# Side-chain substitutions in a minibinder for DNA-3-methyladenine glycosylase II

Target, from Parvularcula (possibly one domain of the protein): MASILEETGPPRWRARPSGFPGLARIIVEQQLSVASANAILARVNEATDDLSPEGFLVLGEEGPRALGLSRPKIRYIRALAEQVTSGTFDFSDLGTLPEDEASAKLEALLGVGRWTAAVYLLFCEGRRDLWPKGDVALLAAHQMAGGSFGRADLKTFDSWAEEAYAPHRGTAAHILWGKIAFERGRAPL

Starting binder, 64 residues: MSLKEATLKLLRWRRQQLPVDLKEELEEIAASGSPNPEARAKRAIEWYEREFEDTEEWIRELEQ

The site combined two kinds of target surface. Helices supplied A2, L5, Y165, T171 and I175, while loops supplied the stretch from P10 to S18, the acidic pair D49 and D50, R128 and H168. The binder met them with two helices. Every structure and outcome described here was computed, and none was measured. Each candidate was built on the best design so far, called the current lead, and compared with it.

## The start of helix 1 and the flanking charges

The first candidate combined L3Y, D21N and E28A. Binder L3 had packed against target M1, Y165 and H168, while D21 and E28 had formed salt bridges with target R12 and R14, respectively. This candidate was expected to be a much weaker binder, and no reliable pose emerged. Added bulk or lost negative charge could have been responsible.

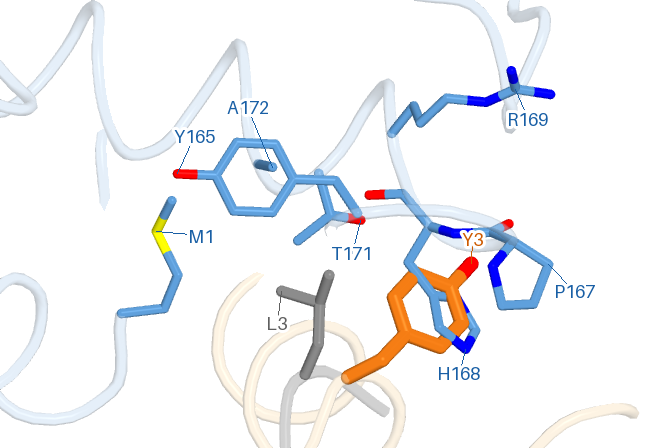
L3Y on the earlier pose near target M1, Y165 and H168, with the old side chain gray, the new one orange and target residues blue. Throughout, dashed lines are the polar contacts of just the one model drawn; the description keeps to bonds found in a majority of the models.

K4N, E28R and E61N came next. Binder K4 had rested on target H168, E28 had paired with target R14, and E61 with target R128. The prediction was again for a far weaker binder, without a dependable pose. An arginine facing target R14 may have been repelled, though the substitutions could not be judged separately.

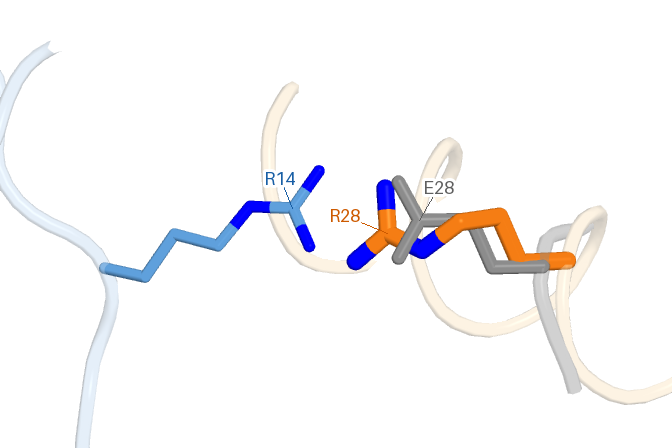
E28R on the earlier pose, beside target R14.

L3A alone shortened the leucine lying against target M1, Y165 and H168. A much weaker binder was expected, and it could not be placed with confidence. Alanine probably left too little nonpolar surface to cover this patch.

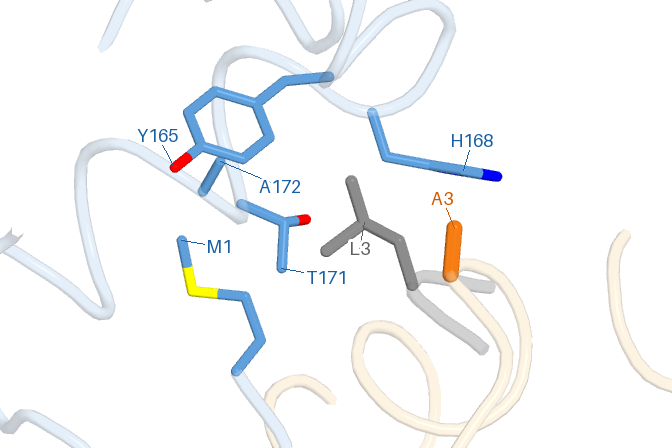
L3A on the earlier pose, near target M1, Y165 and H168.

A6F enlarged a binder alanine that had only grazed target L5 and I175. The result was predicted to be a far weaker binder. It adopted a different pose, with F6 against target H142, A145, G146 and G147, suggesting that the rigid ring did not fit the original space.

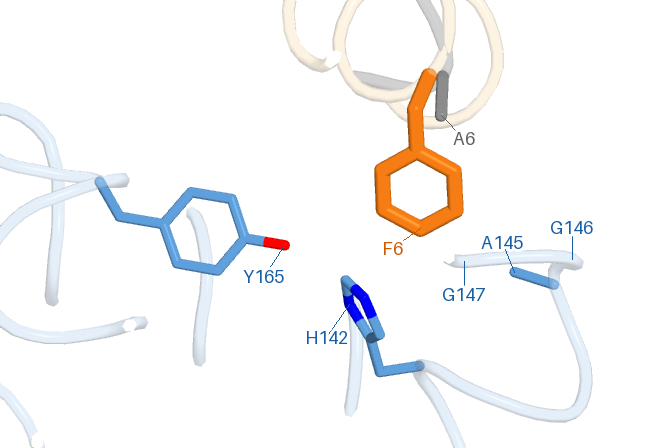
A6F near target H142 and A145 to G147, with the old binder laid onto the new pose.

L10V trimmed a binder residue that had packed on target P11 and W13. This candidate was expected to be a stronger binder and became the current lead. Valine kept those contacts and added target L5, while binder W58 reached target W13, although binder R14 lost its hydrogen bond to that residue's backbone. The shorter side chain may have let the helix settle more snugly.

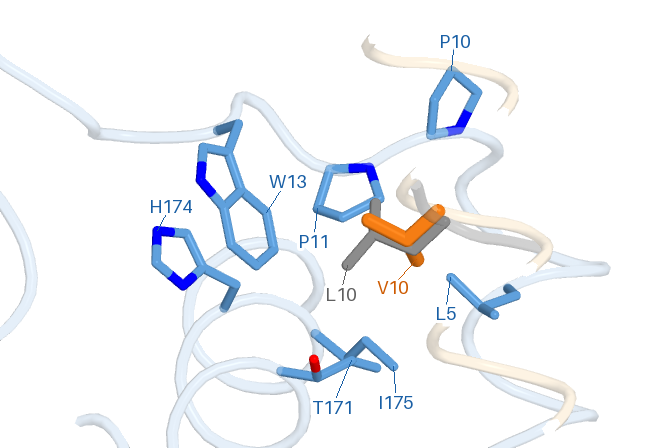
L10V among target L5, P11, W13 and I175.

## Helix 2 and its neighbors across the bundle

E61Y replaced the binder glutamate paired with target R128. The models pointed to a much weaker binder. The pose shifted, and the tyrosine found no steady partner. Either the missing charge or the added ring might have been the cause.

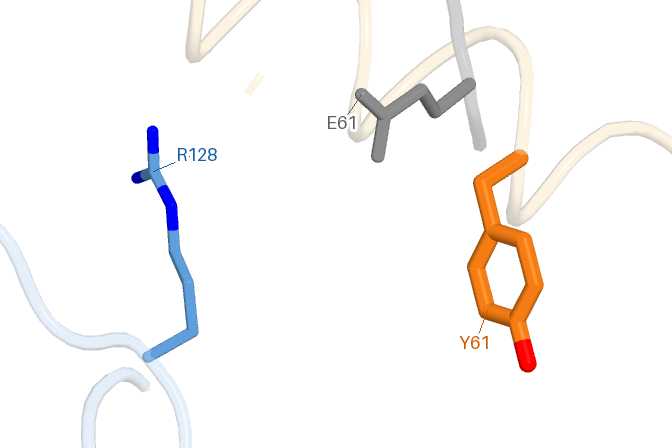
E61Y beside target R128.

E61A removed the same salt bridge to target R128 using a small side chain. It was expected to bind about as well as the current lead, which was retained. Alanine made no lasting target contact either, so the bridge appeared dispensable, and the tyrosine's penalty more likely came from its bulk.

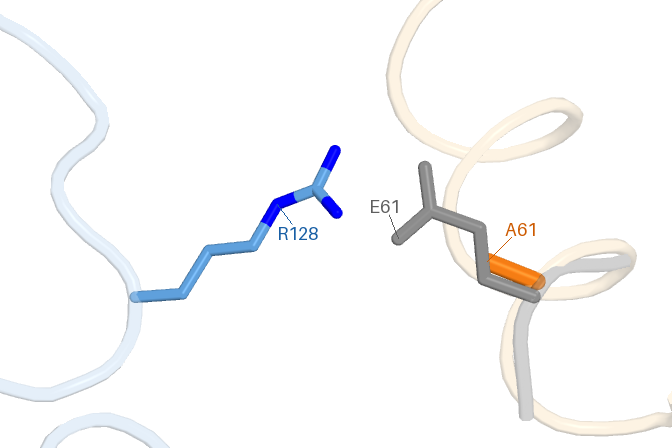
E61A beside target R128.

Another candidate joined L3Y, A6R and R43K. In the current lead, binder L3 touched target Y165, H168 and A172, A6 brushed target L5 and I175, and R43 bridged to target D49 and D50. A far weaker binder was predicted. In a different pose, Y3 barely reached target W160 and Y165, while R6 and K43 hydrogen-bonded to the backbones of target A145 and C124, respectively. Crowding on helix 1 was plausible, but no substitution was isolated.

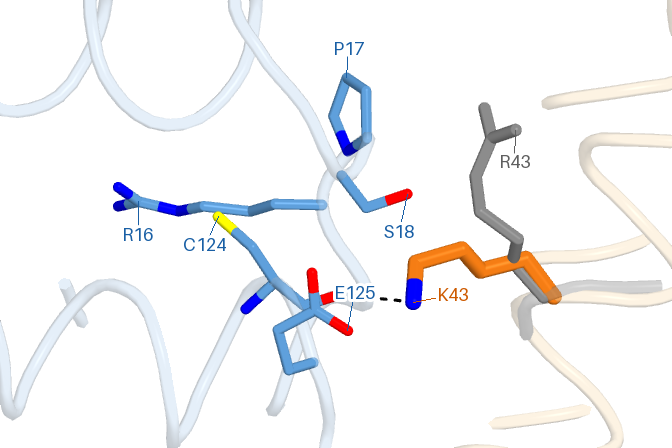
R43K near target P17 and C124, with the old binder laid onto the new pose.

W47Y changed the binder ring lying across target A15, R16 and P17. Expected binding was essentially unchanged, and the substitution was not kept. Tyrosine covered the same residues, suggesting that this loop did not specifically need tryptophan.

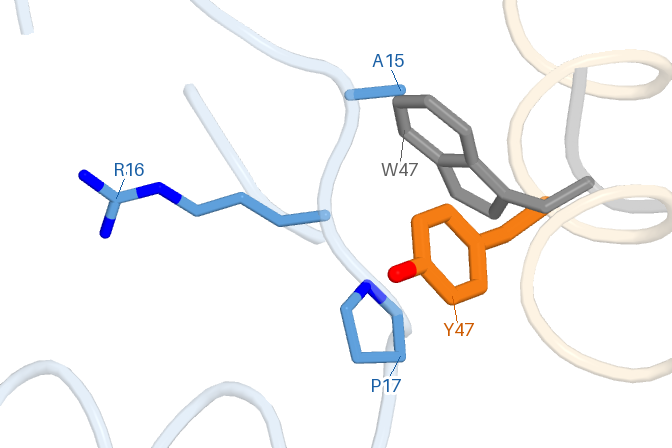
W47Y against target A15, R16 and P17.

R14M removed the charge from a binder arginine that packed on target W13. This candidate was expected to be a weaker binder. Methionine still touched that tryptophan, but binder V10 lost target L5. Arginine's polar tip may have mattered, since it hydrogen-bonded to the target W13 backbone in several other models.

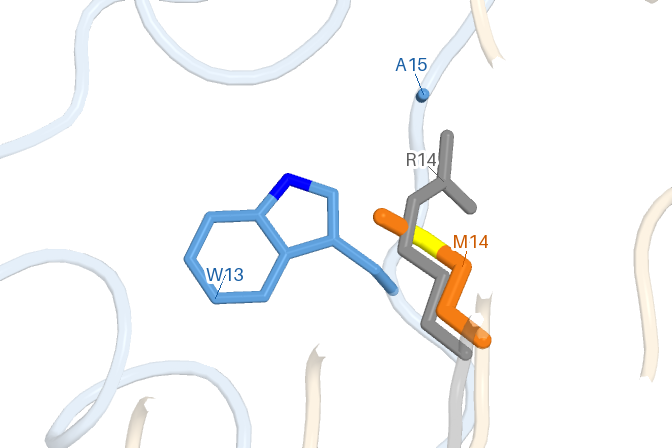
R14M near target W13 and A15.

R43E reversed the binder charge facing target D49 and D50. The expectation was a much weaker binder. Glutamate held no steady target contact and was probably repelled by the aspartates. Salt bridges gained elsewhere, to target R12 and R14, did not compensate.

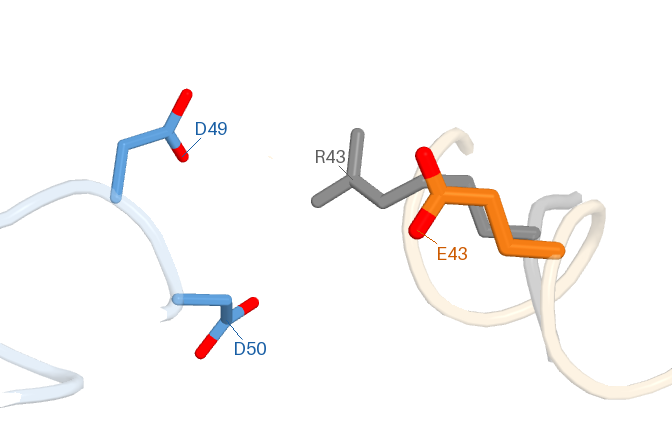
R43E opposite target D49 and D50.

## The patch around target H168

L3F put a ring in place of the binder leucine touching target Y165, H168 and A172. It was predicted to be a far weaker binder. Phenylalanine kept these partners and added target M1, while binder K4 lost target H168. The contacts hardly explained so large a drop, but together with L3A it suggested a need for leucine's size and shape.

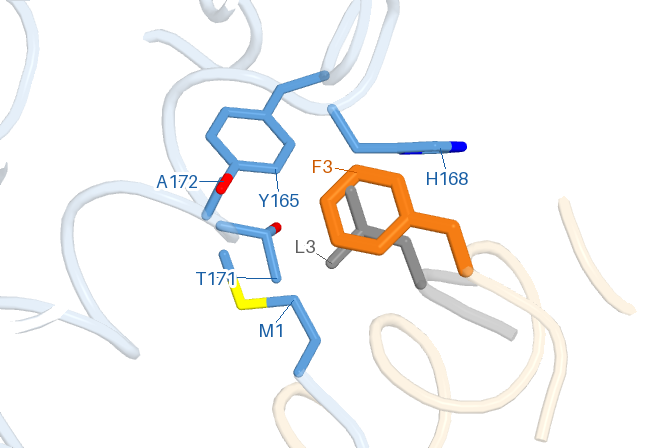
L3F among target M1, Y165, H168 and A172.

K4R exchanged the binder lysine resting on target H168 for another long, positive residue. Neither a stronger nor a weaker binder was expected, so lysine stayed. Arginine packed on the same histidine and apparently did the same job.

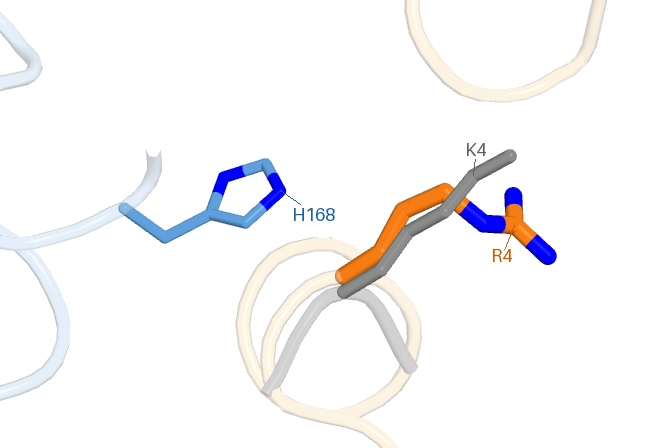
K4R beside target H168.

## Along the target loop from P10 to P17

W47T placed a small side chain where the binder tryptophan had covered target A15, R16 and P17. Expected to be a stronger binder, this candidate became the current lead, with V10 carried forward. Threonine kept the same partners. Binder E24 and E28 gained salt bridges to target R14, and binder R14 regained its hydrogen bond to the target W13 backbone, while binder W58 lost that tryptophan. Less bulk may have allowed a closer fit along the loop.

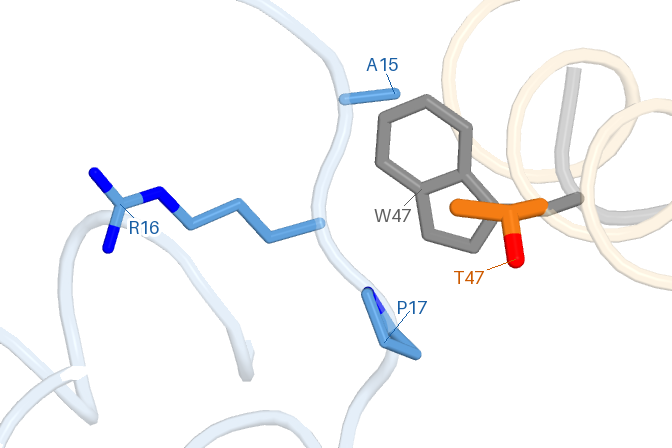
W47T against target A15, R16 and P17.

A6M, W13F and Q17Y were made together. Binder A6 had skimmed target L5 and I175, W13 had packed on target P10, P11 and R12, and Q17 on target R12. The combination was expected to be a stronger binder, and it took over as the current lead. M6 packed against target M1, A2, L5 and I175, and F13 kept the prolines. Y17 held target R12 and added a hydrogen bond to the target W13 backbone, while binder T7 gained one to target H168. Flexible methionine may have filled space that phenylalanine could not, but the gain could be assigned only to the group.

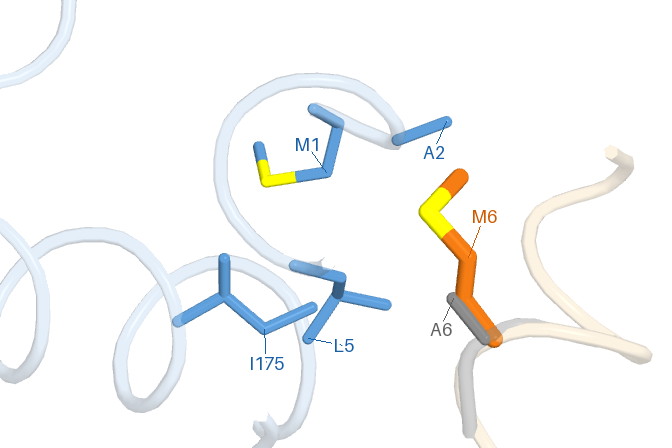
A6M among target M1, A2, L5 and I175.

V10I, F13Y and P35K followed. Binder V10 had touched target P11, W13 and I175, F13 target P10 and P11, and the loop residue P35 target E46. Predicted binding stayed about level, and none was kept. I10 added target L5, Y13 traded target P11 for R12, and the K35 backbone hydrogen-bonded to target E46. Binder T7 lost its bond to target H168, so gains and losses may have cancelled.

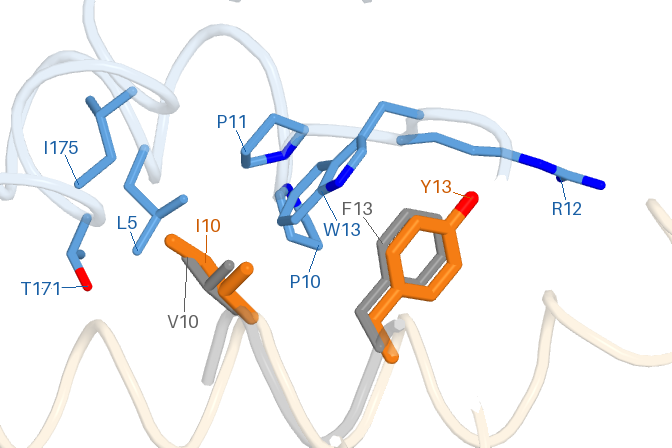
V10I and F13Y near target L5, P10 to W13 and I175.

## The interface as a whole

The best design overall carried A6M, L10V, W13F, Q17Y and W47T. It had a confidently modelled interface and was expected to be a much stronger binder than the starting design.

Final binder: MSLKEMTLKVLRFRRQYLPVDLKEELEEIAASGSPNPEARAKRAIETYEREFEDTEEWIRELEQ

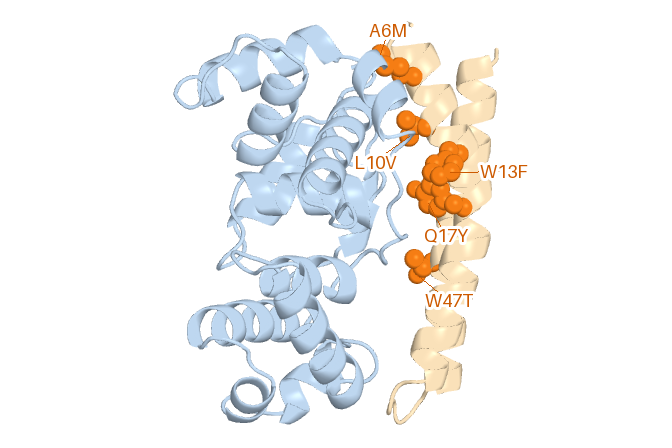
The final complex, with the target pale blue, the binder pale orange and side chains that differ from the start as orange spheres.

On binder helix 1, the predictions favored closely fitted nonpolar residues: leucine at position 3 against target Y165 and H168, and valine rather than leucine at 10 against target P11 and W13. M6, F13 and Y17 were favored as a set, covering target L5, I175 and P10 to R12. Arginine was preferred to methionine at binder position 14.

On helix 2, the models favored arginine at 43 facing target D49 and D50, and threonine over aromatic rings at 47. Acidic binder residues 21, 24, 25 and 28 complemented target R12 and R14, though none was tested alone. Binder position 4 accepted lysine or arginine, and 61 accepted alanine. The predictions argued against alanine or phenylalanine at 3, phenylalanine at 6, tyrosine at 61 and a negative charge at 43.